The starting design was a nanobody modelled against a strand-rich face of archaeal ribonuclease P protein component 4. All structures and binding outcomes described here were predicted by computer, and none was measured.

Target: MGSKSARRNYGKTRNAVASVASERFQILIDQAKKMALTDEKLSRRYVSLARKISSRTKVRIPKESKMYLCKGCGLALIPGHNAKIRLHAHTTGIVISCLSCGVVKRYPVSAKTAASKGLVR

Starting nanobody: EVQLVESGGGVVQPGGSLRLSCAASGFTFEYYHDYWYRQAAGIERELIATIFDDDSTHYVDSVKGRFTISRDNSENTMYLQMNSLRAEDTGLYYCARLDIDDPDRKYWGQGTLVTVSS

Predicted complex (target, then binder):
């Protein structure tokens, strides 16, 4: 039963490109995190390369990874070390502040998730 | 209209002290972060100190132990106490304020000049 259609790879070709792109930028993000506290310039370079792959292949970096890449200076963010994380009940969200450049981003949480975690008054 | 106005800059000898003030007016934000940045000639503006909405603070290594950011919310004024000043601290000092509910928008003062020279 292995059909020759498995070798034709129509859907697999698109999935394979997305899978390769995702693997490549995830490796770069992991390296950026490794360097974030010891070589900020190199960390930013790895993030820049990861963003280039995402842009050129049109494969999105997942939100949970992307939110820890500083929008201002491109540093990989390590909570409690080079980034301050706050849960703000009044905003129903997570506020991430880069301690190196001062850029701040707010990421809303769903009202359902916020209510279950006591983030909404 | 929102406005930030820095004051307290001047000329000081190495080892000296200055206190900068940043008067805020027109802001209606309930929760905000306040910052000091500095810019030396030919260099990009750099963050040096932050005071967060919970009043915790953070300093870059080059100023830790010498500079103190503080805030008096009843006077709507932020301060930077600068001690043990060095020649490399010379530059234009800016305060900034950020509404955490609209964090893409940071408001800036016009700057106050600090010169550390013998």

With each chain numbered sequentially, the binder's CDR2 set D53, D54 and S56 against target K84 and R86, and F52 and H58 against target L99. In CDR1, Y31 rested on target H90, while CDR3 reached target H88 and the stretch from G102 to R106. Framework residues Y37 and L47 met target C101. Each mutant was made from the reference, the best binder so far.

## Mutant 1

The D54→Q + S56→R mutant was predicted to bind far less tightly than the reference. Binder D54 had formed salt bridges with target K84 and R86, and S56 a hydrogen bond to that lysine. No reliable pose emerged, but removing an acid and adding a base plausibly made this patch repulsive.

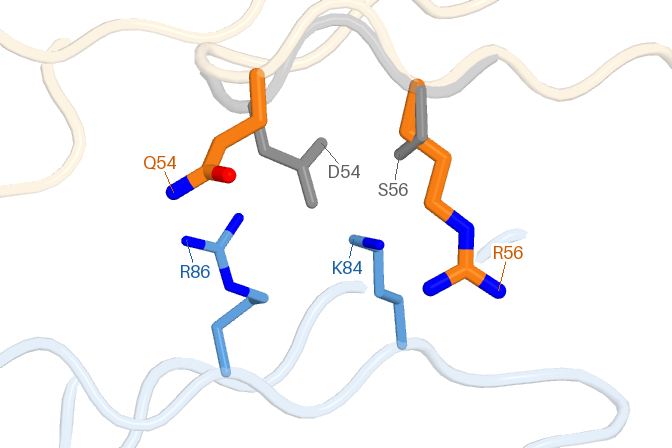
D54→Q + S56→R overlaid on the reference pose near target K84 and R86, with old side chains gray, new ones orange and target residues blue. Here and below, any dashes link polar atoms that lie close in one sampled model; some don't hold up in repeat predictions, and the text doesn't count them.

## Mutant 2

In the model, D54→W + S56→V appeared to compromise binding severely, leaving the pose uncertain. Neither hydrophobic replacement could offer the oxygen atoms that had engaged target K84 and R86.

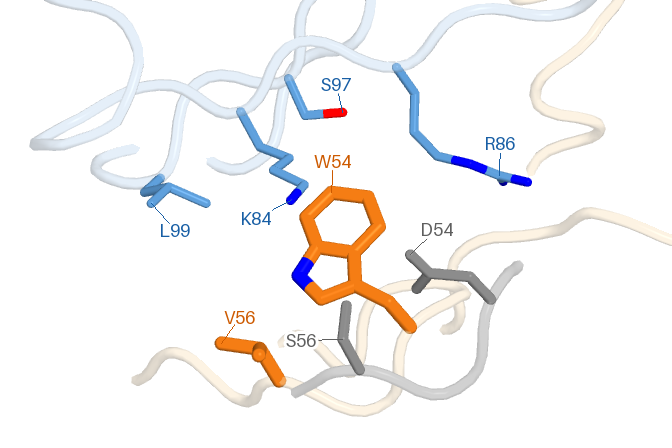
D54→W + S56→V beside target K84, R86, S97 and L99.

## Mutant 3

With Y31→H + D53→Y, predicted binding fell sharply. The binder ring on target H90 became smaller, and an acid paired with target R86 was removed. Without a dependable pose, neither change could be singled out.

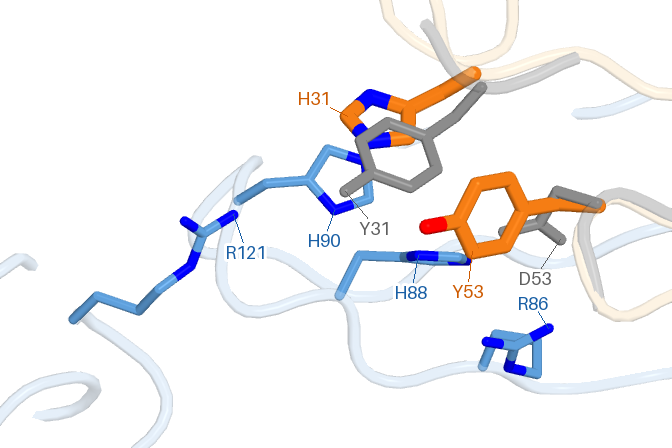
Y31→H + D53→Y overlaid on the reference pose near target R86, H88 and H90.

## Mutant 4

The complex with F52→E + D54→Y was computed to be much weaker, and its geometry was unresolved. Binder F52 had lain against target K84 and L99. Glutamate probably suited that leucine poorly and failed to replace the salt bridges of binder D54.

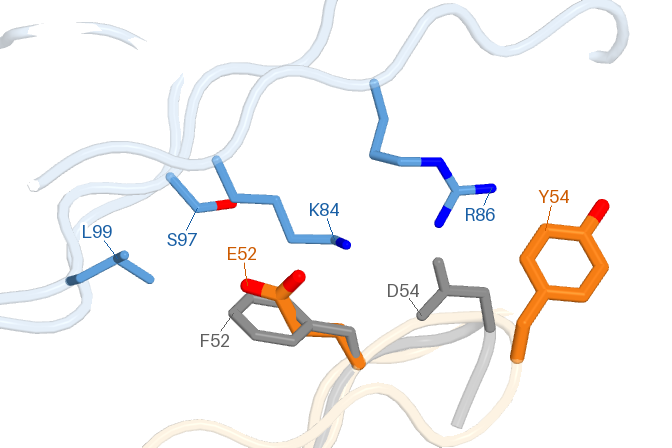
F52→E + D54→Y overlaid on the reference pose near target K84, R86 and L99.

## Mutant 5

According to the prediction, Y31→F + F52→Y weakened binding. Binder F31 touched target H88 as well as H90, Y52 still lay against target K84 and L99, and D53 gained a hydrogen bond to target H88. These contacts did not explain the decline.

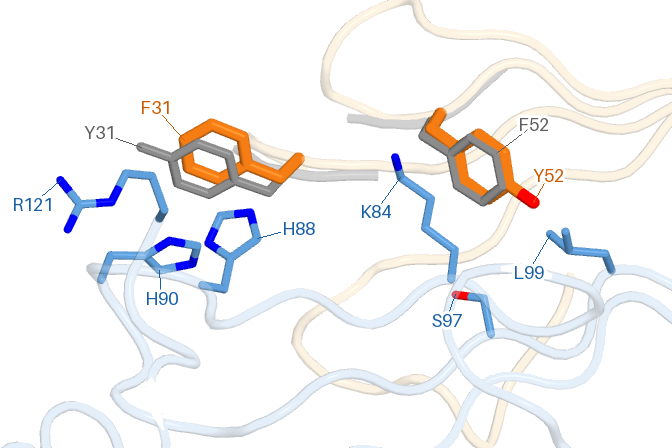
Y31→F + F52→Y beside target K84, H88, H90 and L99.

## Mutant 6

Expected binding dropped steeply with Y31→S + K106→N, and the nanobody could not be placed reliably. Serine lacked the ring that had covered target H90, while asparagine may have been too short to reproduce the lysine's hydrogen bond to the target G102 backbone.

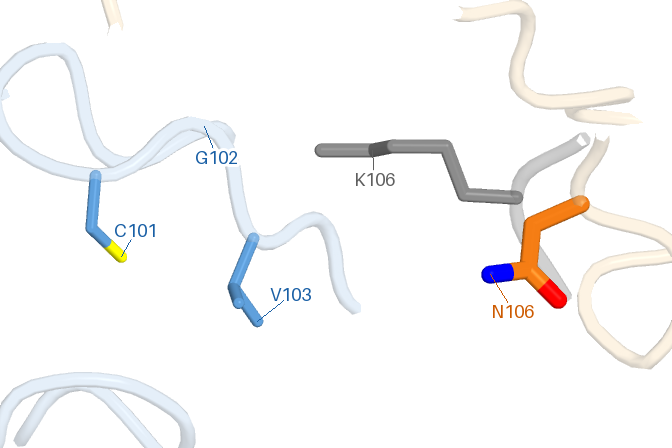
K106→N overlaid on the reference pose near target C101, G102 and V103.

## Mutant 7

The Y31→D + P103→V mutant was predicted to bind much more weakly, with no clear pose. Binder P103 had nestled against target V104, K105 and R106. Replacing this rigid residue may have loosened CDR3, just as CDR1 gave up its ring on target H90.

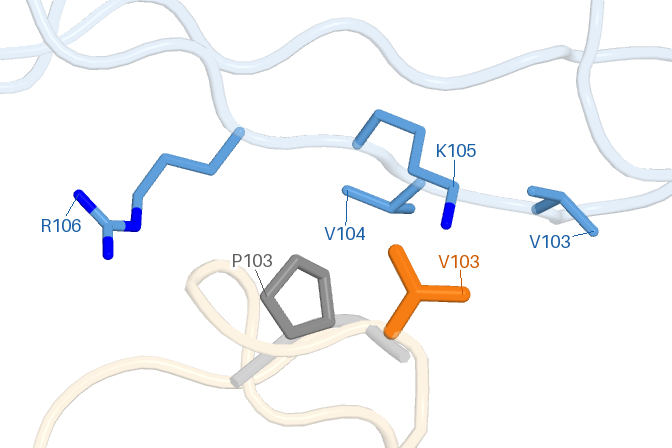
P103→V overlaid on the reference pose near target V104, K105 and R106.

## Mutant 8

In the calculation, D54→S + S56→N appeared to impair binding greatly. The new contacts were uncertain, but both residues remained polar, suggesting that hydrogen bonding alone could not replace a negative charge facing target K84 and R86.

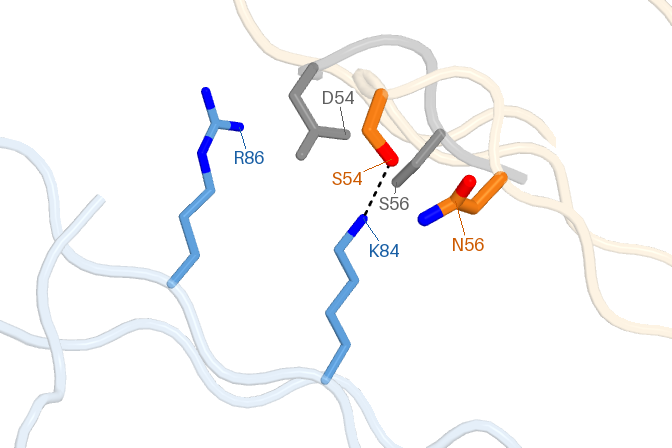
D54→S + S56→N beside target K84 and R86.

## Mutant 9

With D53→E + H58→Y, modelled binding went down sharply and no trustworthy pose remained. Glutamate kept the charge that had paired with target R86, so its extra length may have mattered, although the ring facing target L99 had also changed.

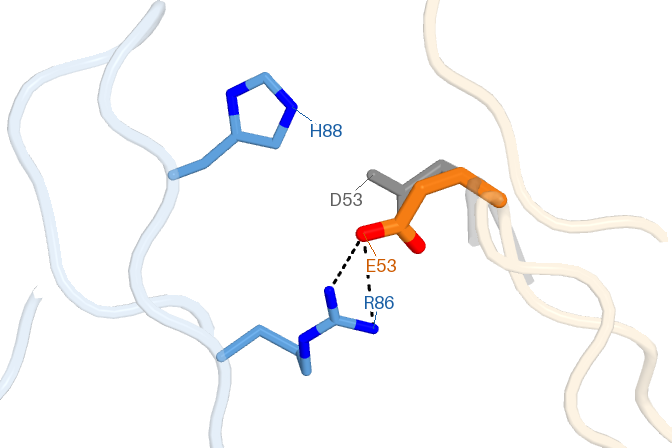
D53→E beside target R86 and H88.

## Mutant 10

The D53→L + I100→L complex was predicted to be far weaker, and its arrangement was uncertain. Leucine at binder position 53 could not form the salt bridge to target R86, probably a greater disturbance than the altered branching beside target H88.

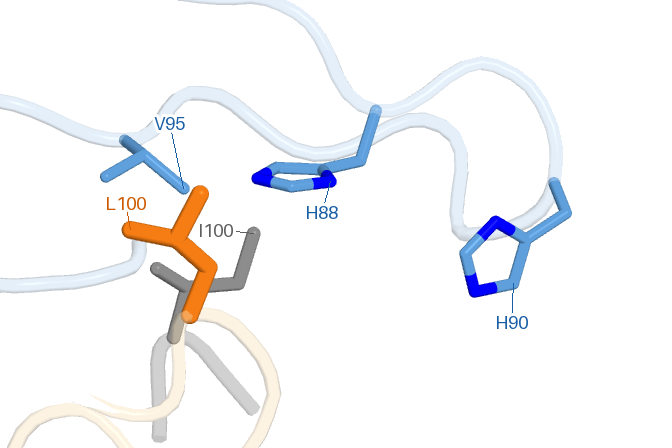
I100→L beside target H88, H90 and V95.

## Mutant 11

The model indicated that Y31→E + Y35→T badly compromised binding, and it settled on no clear pose. The binder tyrosines had respectively contacted target H90 and hydrogen-bonded to the target G102 backbone. Glutamate offered no ring, and threonine probably lacked the reach.

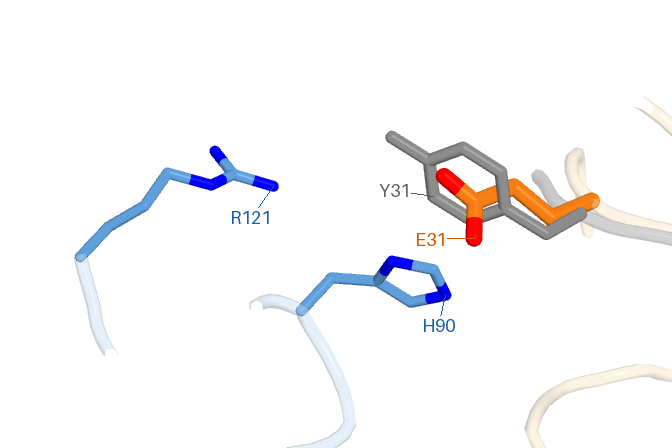
Y31→E overlaid on the reference pose near target H90 and R121.

## Mutant 12

Predicted binding fell heavily with I100→Y + D101→K. Binder I100 had leaned on target H88, while D101 only grazed target H90, T91 and R106. Crowding or added positive charge could have been responsible, but no reliable pose distinguished them.

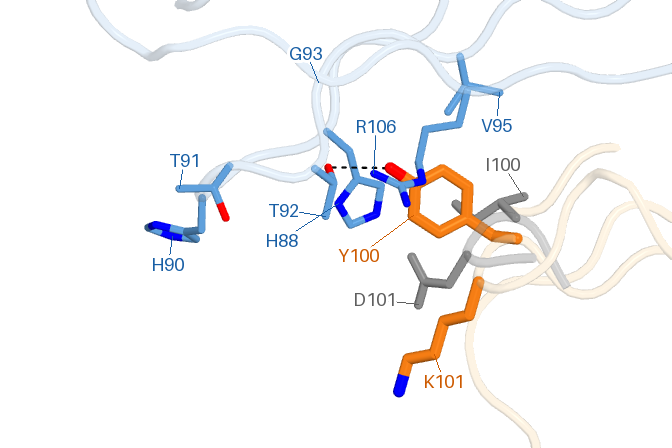
I100→Y + D101→K beside target H88, H90, T91, V95 and R106.

## Mutant 13

The Y31→P + D53→G mutant was expected to bind far less tightly and could not be positioned with confidence. Besides removing partners of target H90 and R86, proline and glycine may have altered the conformations of both binder loops.

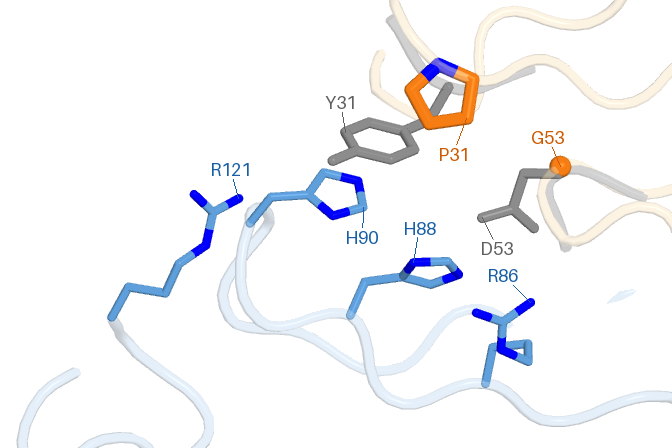
Y31→P + D53→G overlaid on the reference pose near target R86, H88 and H90.

## Mutant 14

In the model, R105→K + K106→R appeared to boost binding, and this mutant became the reference. Binder position 105 made no lasting target contact before or after. Binder R106 retained the hydrogen bond to the target G102 backbone, whereas binder Y35 lost its own. Arginine's broader hydrogen-bonding group may have fitted better, but the contacts did not establish why the pair helped.

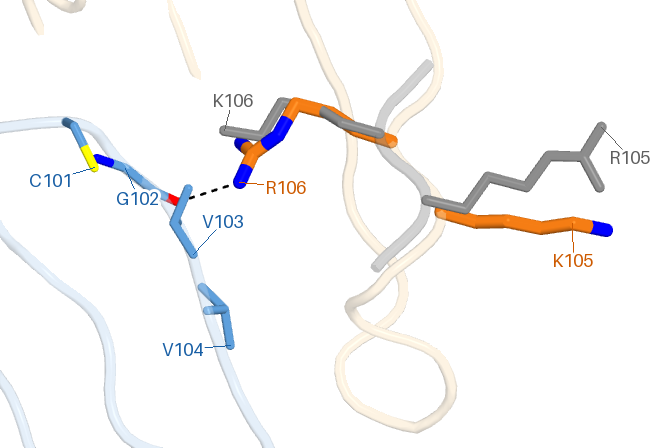
R105→K + K106→R beside target C101, G102, V103 and V104.

## Mutant 15

With Y31→D + H58→Y, computed binding dropped far below that of the new reference, where binder Y31 lay against target H88 and H90. The pose was unresolved. Losing that aromatic packing was a plausible cause, though the ring on target L99 changed too.

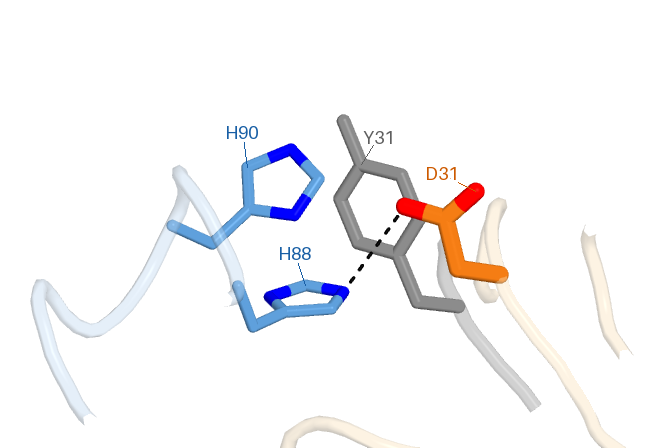
Y31→D beside target H88 and H90.

## Mutant 16

The Y31→T + F52→Y mutant was predicted to bind much less tightly, without a dependable pose. Threonine probably covered target H88 and H90 poorly, and the hydroxyl added near target L99 may have contributed.

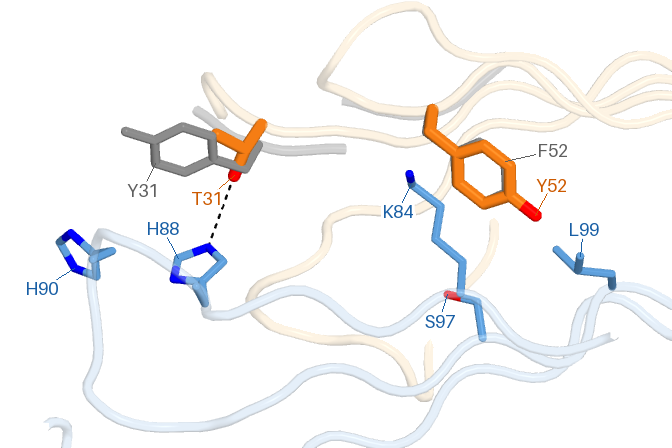
Y31→T + F52→Y beside target K84, H88, H90 and L99.

## Mutant 17

According to the calculation, Y31→F + D54→I severely weakened binding and left the placement uncertain. Phenylalanine had preserved packing on target H90 in mutant 5, so the missing salt bridges to target K84 and R86 seemed the likelier main cause.

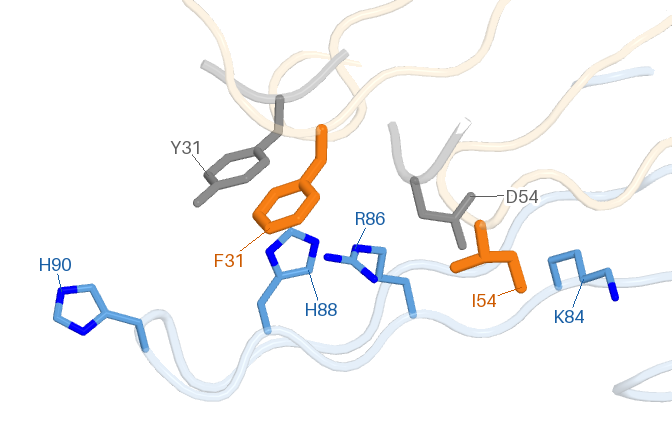
Y31→F + D54→I beside target K84, R86, H88 and H90.

## Mutant 18

With H33→D + H58→Y, predicted binding went up, and both mutations were carried forward. Binder H33 had merely brushed target S97 and V104, whereas D33 formed a salt bridge with target R86, which binder F52 now also contacted. Binder Y58 rested on target L99 as histidine had. The added acid was the likelier source of the gain, since H58→Y had also appeared in two poorly performing mutants, but neither mutation was tried alone.

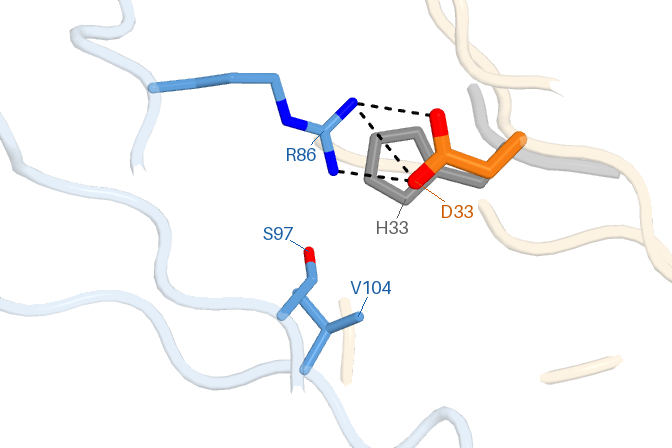
H33→D beside target R86, S97 and V104.

## Mutant 19

The Y35→I + R106→Y complex was computed to be far weaker than the reference. Binder position 35 lost its faint contact with target G102 and V104, while Y106 hydrogen-bonded to the backbone of target V103 as well as G102. Elsewhere, binder D53 gained a hydrogen bond to target H88, and I100 lost its packing on target V95. These mixed changes did not explain so large a decline.

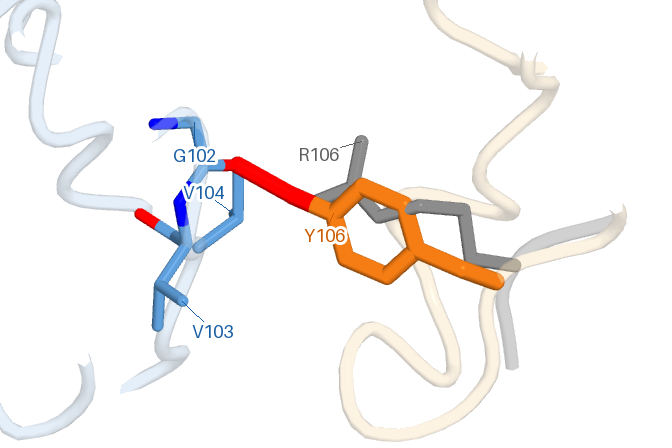
Binder R106→Y beside target G102, V103 and V104.

## The resulting design

The best design was mutant 18, carrying H33→D + H58→Y + R105→K + K106→R relative to the start. It was predicted to bind far better than the starting nanobody, with moderate confidence in its interface.

Final nanobody: EVQLVESGGGVVQPGGSLRLSCAASGFTFEYYDDYWYRQAAGIERELIATIFDDDSTYYVDSVKGRFTISRDNSENTMYLQMNSLRAEDTGLYYCARLDIDDPDKRYWGQGTLVTVSS

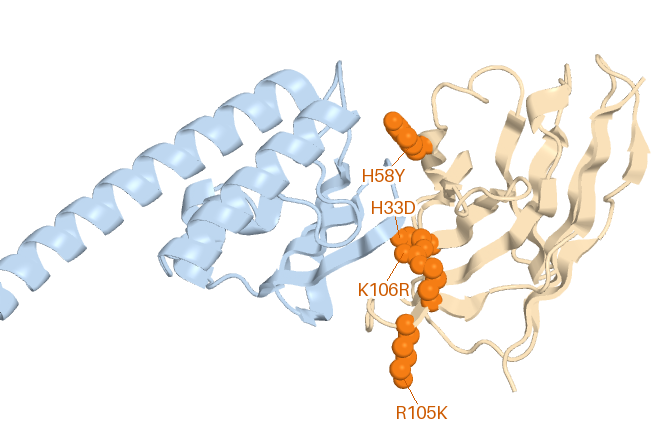
The final complex, with the target pale blue, the binder pale orange and side chains differing from the start as orange spheres.

The predictions favored a cluster of short acids, binder D33, D53 and D54, facing target K84 and R86, with S56 adding a hydrogen bond. Around these they favored aromatic packing, with binder Y31 on target H90 and binder F52 and Y58 on target L99. In the retained CDR3, nonpolar L98, I100 and P103 covered target H88, V95 and V104, and binder D104 paired with target K105. Binder Y37 and R106 supplied hydrogen bonds to the backbone of target C101 and G102.

The predictions disfavored every mutant that replaced binder Y31, F52, D53 or D54, even conservatively, although paired mutations left individual effects uncertain. Extra hydrogen bonds did not by themselves signal improvement. Overall, the predictions favored preserving those rings and aspartates while adding negative charge at a little-used position within reach of target R86.